User: The target is a PTS EIIB type-3 domain-containing protein from Enterococcus.

Target sequence: MSIQNVLLLQEHPFKWNSPPRILANILKGEFDSNHLRIKVADYQKLKQQKVSANLILIEPTAKYLKPHVERLYGNQAKVEVMELNAYTALNAPLLIQQIQENLT

Starting nanobody, numbered sequentially: EVQLVESGGGLVQPGGSLRLSCAASGYTSSIYAVGWYRQAPGKGREFVAAILWDGSTYYADSVKGRFTISRDNSKNTVYLQMNSLRAEDTAVYYCAAELLDDWDIDYWGQGTQVTVSS

Structure prediction before any mutation:
Amino acid sequence: MSIQNVLLLQEHPFKWNSPPRILANILKGEFDSNHLRIKVADYQKLKQQKVSANLILIEPTAKYLKPHVERLYGNQAKVEVMELNAYTALNAPLLIQQIQENLT
Amino acid sequence: EVQLVESGGGLVQPGGSLRLSCAASGYTSSIYAVGWYRQAPGKGREFVAAILWDGSTYYADSVKGRFTISRDNSKNTVYLQMNSLRAEDTAVYYCAAELLDDWDIDYWGQGTQVTVSS
């Protein structure tokens, strides 16, 4: 069983308490780490260092980045915008559902 | 691995100034960003300021115009100049670093206390 890499993308590097970081911590506590690997990165870091990802979920407040991220990663990862309700309510089960629907 | 050591905290009167230092050591060659965060008693950590590898800077609205972040690459040190200090600035200030090649880990210092009181 291969590990699937999911990247939660935020717009700026300095957001310590951002919804992507909070959700990632919840998901890491709830998932078996031998199936999914959850990471958080900002867009500027993504431009500096390529990372392996199967799915990239962009925070809704930065959805304008989708075509830019697709240019960089569209040949190796599915790029989507994180569900707004998961983001605003910090609803980890809803985010898990979105992740599962977008992985093969 | 990176180690961060904050210094420069202390007791200061309202309207005064302090300069915090964050000295980085260890595996510092790929530092992507360094930020300052603060935590008052009973509250979560709050973003204060950050400087990226390209020199770009970011500030929380509550500190814009009063605080300045800067970097001396020859010393692997980031500074936070804090002017016009207010009682609300009282907190433990933490330095944090993110490396370009380390996607899962933010590095944190142990913190330095800043107290603004008469």
């Amino acid at each position: 069983m291969s590990i699937q890499n999911v990247l939660l993308l935020q717009e700026h590097p300095f957001k310590w308490n951002s919804p992507p970081r909070i959700l990632a911590n919840i998901l890491k506590g709830e998932f078996d780490s031998n199936h999914l690997r959850i990471k958080v990165a900002d867009y500027q870091k993504l431009k500096q260092q390529k990372v392996s990802a199967n799915l990239i979920l962009i925070e809704p407040t930065a959805k304008y980045l989708k075509p830019h991220v697709e240019r960089l990663y569209g040949n190796q990862a599915k790029v989507e915008v994180m569900e707004l309700n998961a983001y605003t309510a910090l609803n980890a089960p809803l985010l898990i559902q979105q992740i599962q629907e977008n992985l093969t | 691995e990176v180690q961060l050591v904050e210094s420069g905290g202390g007791l200061v009167q309202p309207g005064g100034s302090l300069r915090l230092s964050c000295a980085a050591s260890g595996y510092t060659s790929s530092i992507y960003a360094v930020g300052w965060y603060r935590q008052a008693p009973g509250k979560g950590r709050e973003f204060v300021a950050a400087i990226l590898w390209d020199g770009s800077t970011y500030y929380a609205d509550s500190v814009k115009g009063r605080f300045t972040i800067s970097r001396d690459n020859s010393k692997n040190t980031v500074y936070l100049q804090m002017n016009s200090l207010r009682a609300e600035d009282t907190a433990v200030y933490y330095c944090a670093a993110e490396l370009l090649d380390d996607w899962d880990i933010d590095y944190w210092g142990q913190g330095t206390q800043v107290t603004v009181s008469s």

Expert: All structures and binding effects here are computed, not measured.

User: Y32Q, D102Q and D104Y together: good idea or bad idea for binding?

Expert: Bad idea; predicted binding drops. The variant loses a CDR1 ring and two CDR3 negative charges, but neither design docks reliably, so contacts offer no explanation.

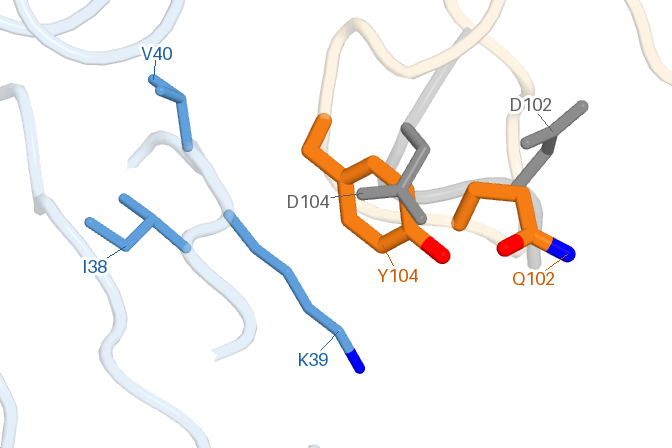
D102Q and D104Y near target Ile38, Lys39 and Val40, with old side chains gray, new ones orange and target residues blue. Each close-up shows one of several predicted models, with close polar atoms joined by dashes; only those that persist from model to model count as bonds in the text.

User: Quick check on E98L, D104N and D106N: gain, loss or wash?

Expert: A predicted loss. Three acidic CDR3 residues become neutral, and the placement stays too uncertain to say which matters.

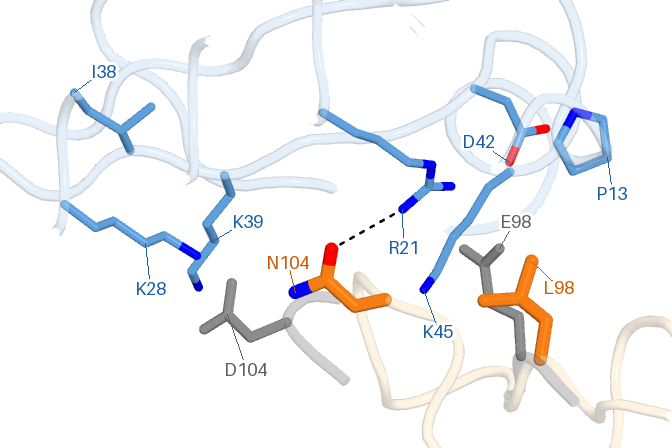
E98L and D104N with target Arg21, Lys28 and Lys45.

User: Does the Y32S, L52W, L99E variant bind less or more avidly than the parent?

Expert: Less avidly, as modelled. Changing all three loops still yields no dependable pose to interpret, and the starting design remains the parent.

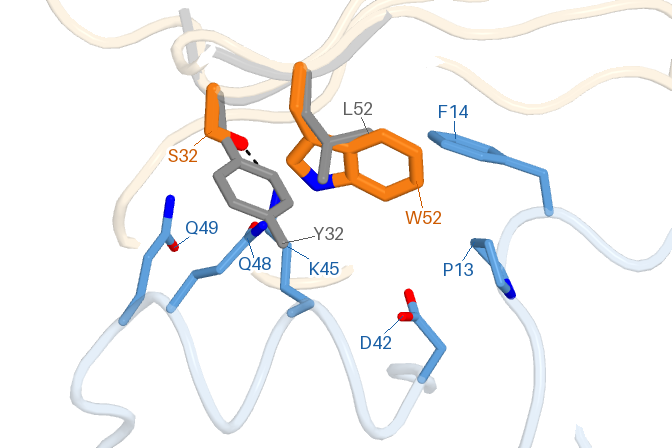
Y32S and L52W near target Pro13, Phe14 and Asp42, with the old binder overlaid on the new pose.

User: Is V34M with L100W a good idea?

Expert: Yes, predicted affinity rises sharply, and this becomes the parent. A credible pose emerges: CDR3's Trp100 rests against target Lys45, Gln48 and Gln49, its backbone hydrogen-bonding to Lys45 and Gln49. CDR1's Met34 only grazes target Trp16. The broad indole plausibly suits those long side chains, though neither substitution is tested alone.

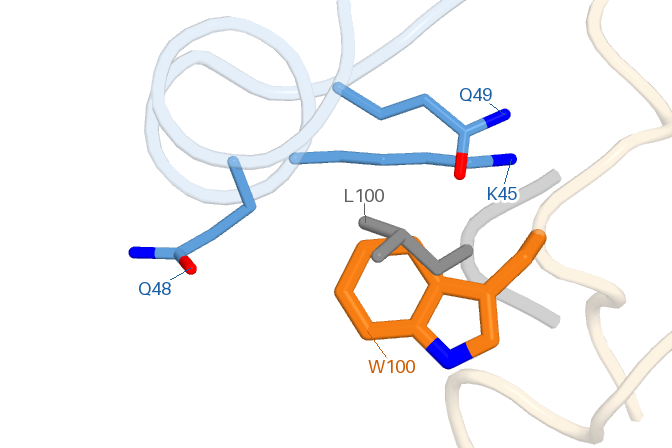
L100W with target Lys45, Gln48 and Gln49.

User: A33V, L52F and W100N: gain, loss or wash?

Expert: A large predicted loss, with no reliable pose left. In the parent, Ala33 sits against target Trp16, and Leu52 against target Pro13 and Phe14. Enlarging them could crowd the interface, while Asn100 gives up the indole's surface.

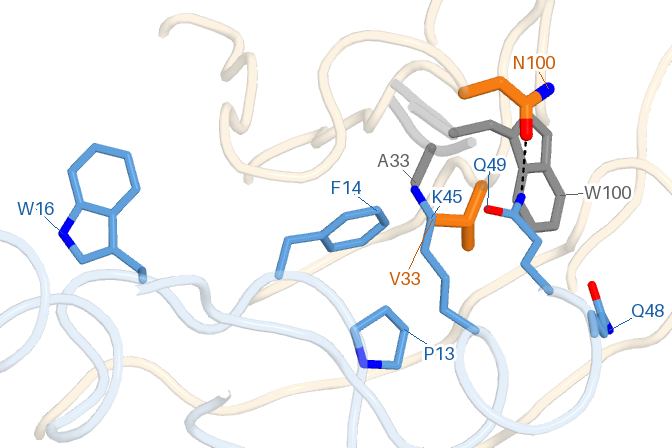
W100N and A33V with target Trp16, Lys45, Gln48 and Gln49.

User: Less or more avid with Y32N, W103K and I105T?

Expert: Far less, by prediction, and docking becomes uncertain. The parent's Tyr32 lies against target Pro13, Asp42 and Lys45, while its Trp103 spans target Lys39, Ala41, Lys45, Gln49 and Val51. Losing both rings probably matters more than changing Ile105, which just brushes target Lys28.

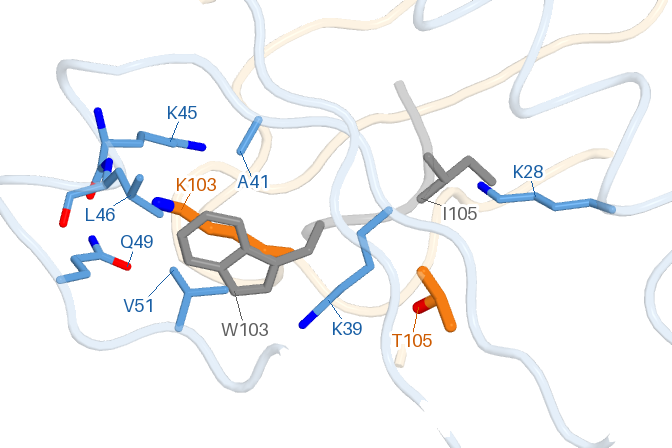
W103K and I105T with target Lys28, Lys39, Ala41 and Val51.

User: D54T: good idea or bad?

Expert: Bad; modelled binding falls steeply. Neither residue at this CDR2 position keeps a target contact, so the effect seems indirect. Binder Ile105 gains packing on target Trp16, but Glu98 loses its hydrogen bond there, and framework Tyr37 and Arg45 let go of target Asn17.

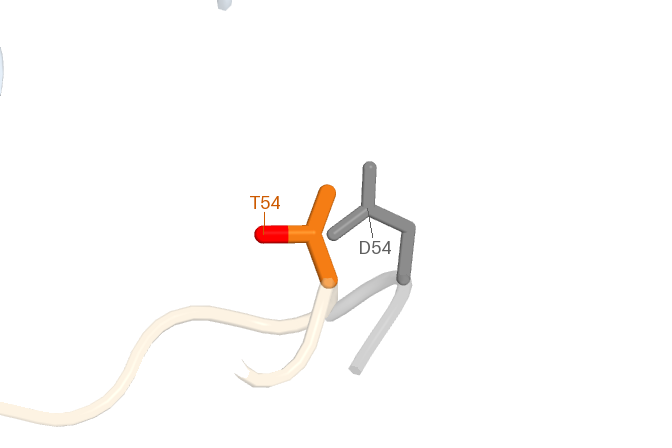
D54T, with no target residue close enough to draw.

User: Gain, loss or wash for I105L?

Expert: A predicted wash, so the parent stays. Both isomers only skim target Lys28, which suggests that branching matters little at this CDR3 position.

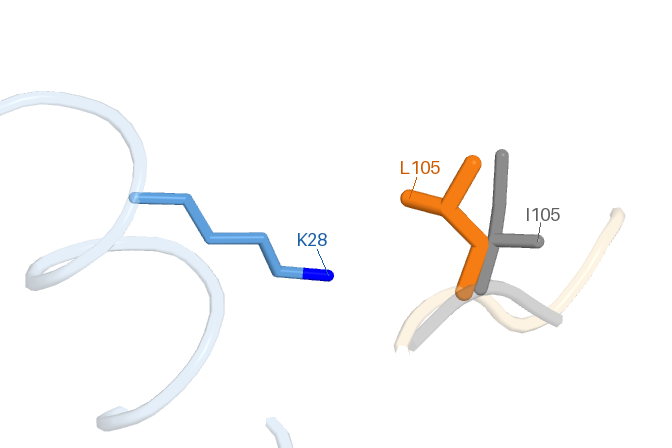
I105L beside target Lys28.

User: Does Y58K bind less or more avidly?

Expert: Less avidly, in the prediction. CDR2's Tyr58 packs against target Phe14, whereas lysine here merely grazes target His12. Binder Ala33 trades target Trp16 for Phe14, and the framework contacts with target Asn17 disappear. The aromatic pairing may help seat this parent.

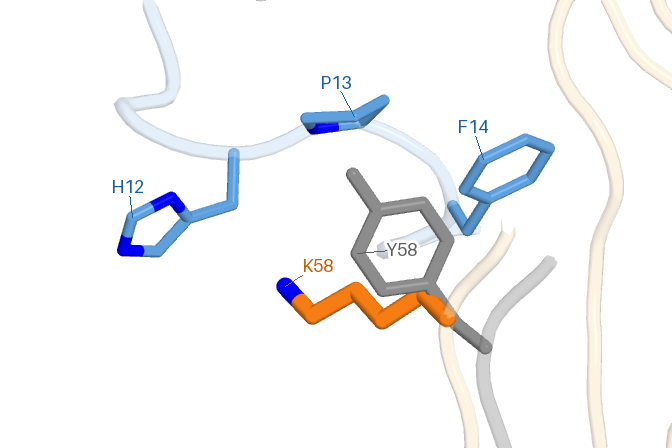
Y58K with target His12, Pro13 and Phe14.

User: Is Y58S a good idea?

Expert: No, predicted binding drops much further. Serine makes no lasting contact and is probably too short to reach target Phe14. Binder Ala33 again moves from target Trp16 to Phe14, and Glu98 loses its hydrogen bond to Trp16.

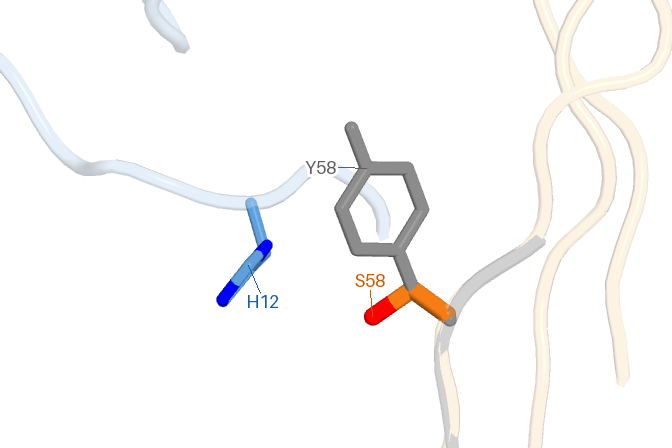
Y58S near target His12, with the old binder overlaid on the new pose.

User: L99T: gain, loss or wash?

Expert: A large computed loss. This CDR3 position keeps its backbone hydrogen bond to target Lys45, but the pose shifts: binder Ala33 and Tyr37 leave target Trp16 and Asn17, respectively, for Phe14. A larger hydrophobic side chain may be needed to support the loop.

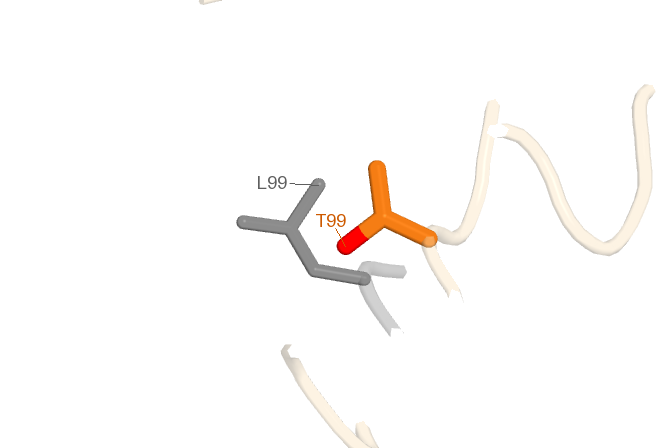
L99T, with no target residue within drawing range.

User: Less or more avid with Y58K, D104N and I105G?

Expert: More avid, as modelled, making this the parent. Lys58 now packs against target Phe14, as tyrosine did. Asn104 keeps the backbone hydrogen bond to target Lys28, Gly105 lightly touches target Arg21 and Val40, and Trp100 loses its backbone bond to target Lys45. Since Y58K alone was unfavorable, the CDR3 pair probably compensates, perhaps because glycine lets the loop settle differently.

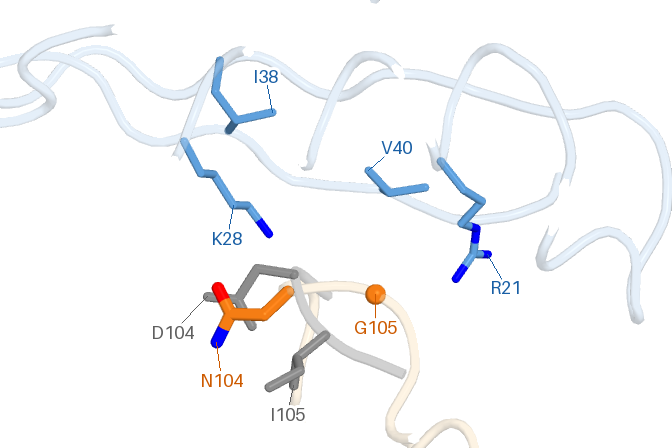
D104N and I105G with target Arg21, Lys28 and Val40.

User: Y32L, A96T and W100M: good idea or bad?

Expert: Bad; predicted binding plunges and no trustworthy pose remains. Leucine cannot make Tyr32's hydrogen bonds, methionine lacks Trp100's flat face, and threonine adds bulk where Ala96 meets target Trp16. Any of these could contribute.

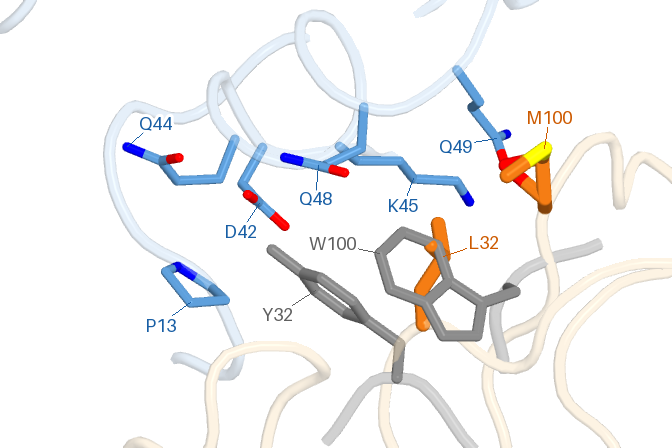
W100M and Y32L with target Asp42, Lys45, Gln48 and Gln49.

User: Gain, loss or wash for L99I?

Expert: A predicted gain, and it is carried forward. The backbone bond to target Lys45 persists, binder Glu98 adds packing on that lysine, and Asp101 now bonds to target Gln49 through its backbone. Isoleucine branches like threonine but retains leucine's hydrophobic bulk, a combination that may shape CDR3 favorably.

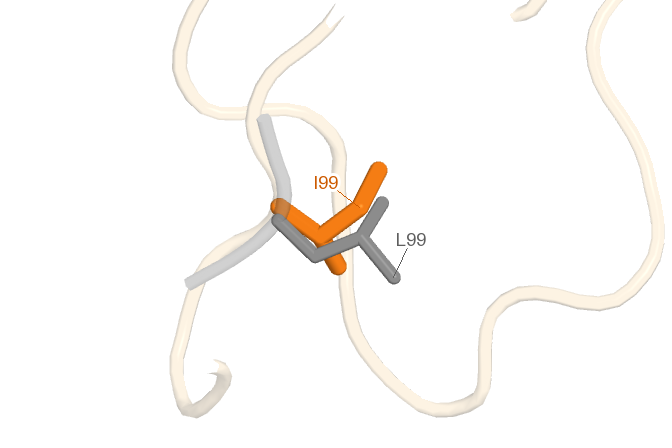
L99I, with no target residue near enough to show.

User: Does Y32H bind less or more avidly?

Expert: Far less avidly, by prediction, and the pose becomes unreliable. Tyr32 combines packing with hydrogen bonds to target Asp42 and the backbone of target Lys45. Histidine is also aromatic and polar, but probably lacks the reach to do both jobs.

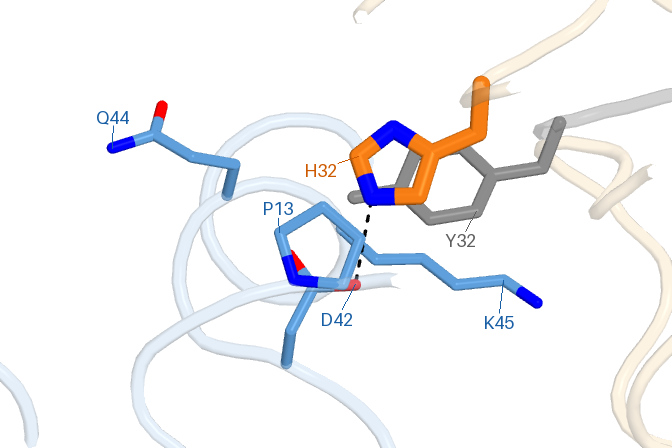
Y32H with target Pro13, Asp42 and Lys45.

User: Is W53S with K58L a good idea?

Expert: No, modelled affinity falls sharply. CDR2's Trp53 covers target Gln44 and Gln48, while serine only brushes Gln48. Leu58 meets target Pro13 instead of Phe14. The binder shifts, and its Tyr37 loses hydrogen bonds to the target backbone at Phe14 and Trp16. Either substitution could be responsible.

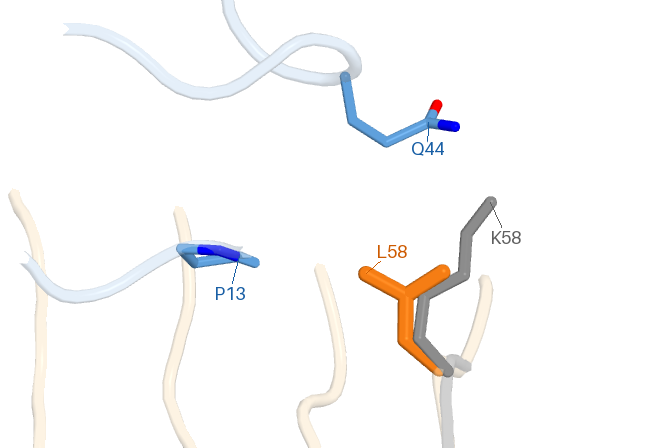
K58L with target Pro13 and Gln44, with the old binder overlaid on the new pose.

User: D101N: gain, loss or wash?

Expert: A computed wash, and the parent keeps Asp101. Both residues bond to target Gln49 through their backbone, so the charge here appears dispensable.

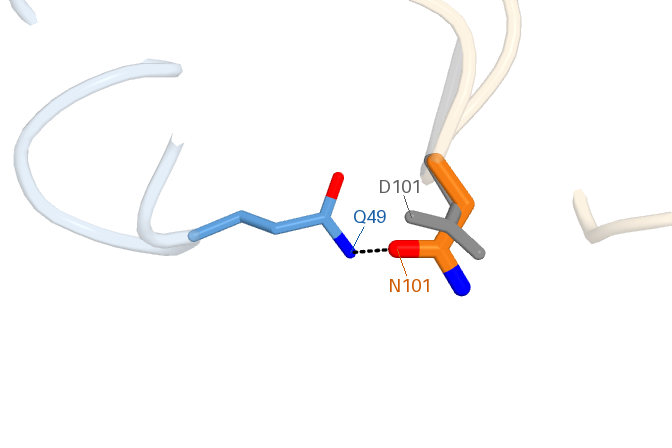
D101N beside target Gln49.

User: Less or more avid with K58S, I99S and D101N?

Expert: Much less, as predicted. Ser99 retains the backbone bond to target Lys45, but binder Asp102 loses its own, and Ser58 and Asn101 make no stable contact. D101N was neutral alone, so the serines are likelier causes, echoing the earlier losses with small polar residues at both positions.

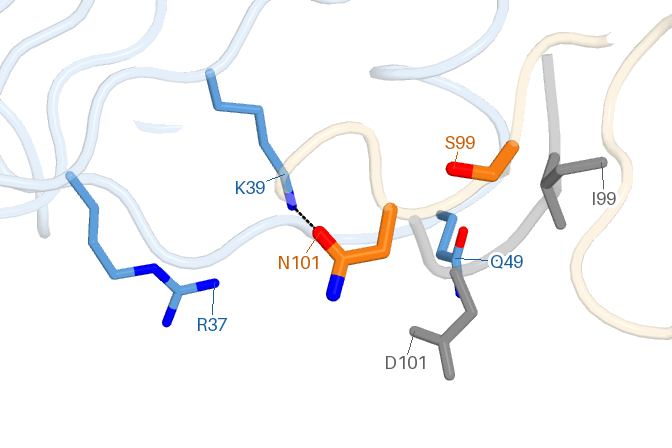
I99S and D101N with target Arg37, Lys39 and Gln49.

User: A33L: good idea or bad?

Expert: Bad; predicted binding drops. Ala33 fits against target Trp16, whereas leucine only skims target Pro13. Binder Glu98's hydrogen bond to Trp16 and the framework contacts with target Asn17 also go, suggesting there is too little room for leucine.

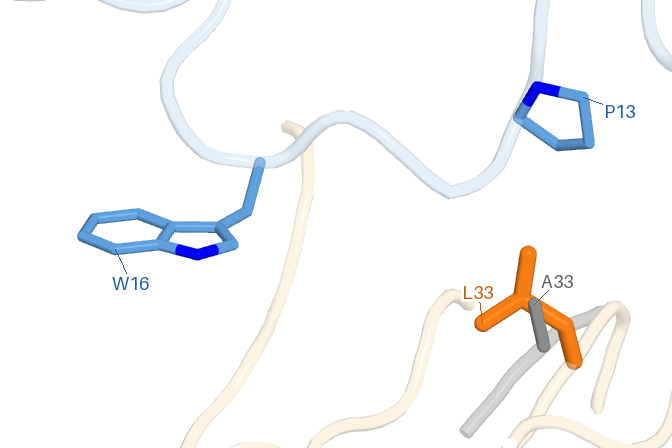
A33L with target Pro13 and Trp16.

User: Which design is best overall?

Expert: The one carrying V34M, Y58K, L99I, L100W, D104N and I105G. It is predicted to bind far better than the start, with a confidently modelled interface.

Final sequence: EVQLVESGGGLVQPGGSLRLSCAASGYTSSIYAMGWYRQAPGKGREFVAAILWDGSTKYADSVKGRFTISRDNSKNTVYLQMNSLRAEDTAVYYCAAEIWDDWNGDYWGQGTQVTVSS

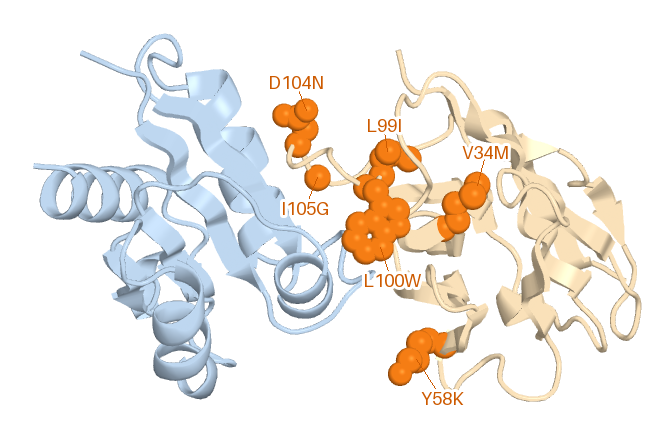
The final complex, with the target pale blue, the binder pale orange and side chains that differ from the start as orange spheres.

User: What does this target want from a binder?

Expert: The predictions favor aromatics around the target's Lys45 helix: tyrosine at binder position 32, bonding to target Asp42, and tryptophans at 53, 100 and 103. Of these, only Tyr32 is probed by a single substitution. CDR3's backbone adds hydrogen bonds to target Lys28, Val40, Lys45 and Gln49.

They also favor a close fit around the target's Phe14–Asn17 loop. Binder Ala33, Ala96, Tyr37 and Trp108 surround Trp16, while Phe47, Ala50 and a long side chain at 58 meet Phe14. Lysine at 58 is favored only alongside Asn104 and Gly105.

Binder Glu98 and Asp106 form modelled salt bridges with target Arg21, and Glu98 another with Lys45, despite lying near target Asp42. Position 99 does best with isoleucine, while 101 tolerates losing its charge.

The predictions argue against replacing Tyr32, enlarging Ala33, placing small polar residues at 58 or 99, and swapping Asp54 for threonine, even though it has no steady contact with the target.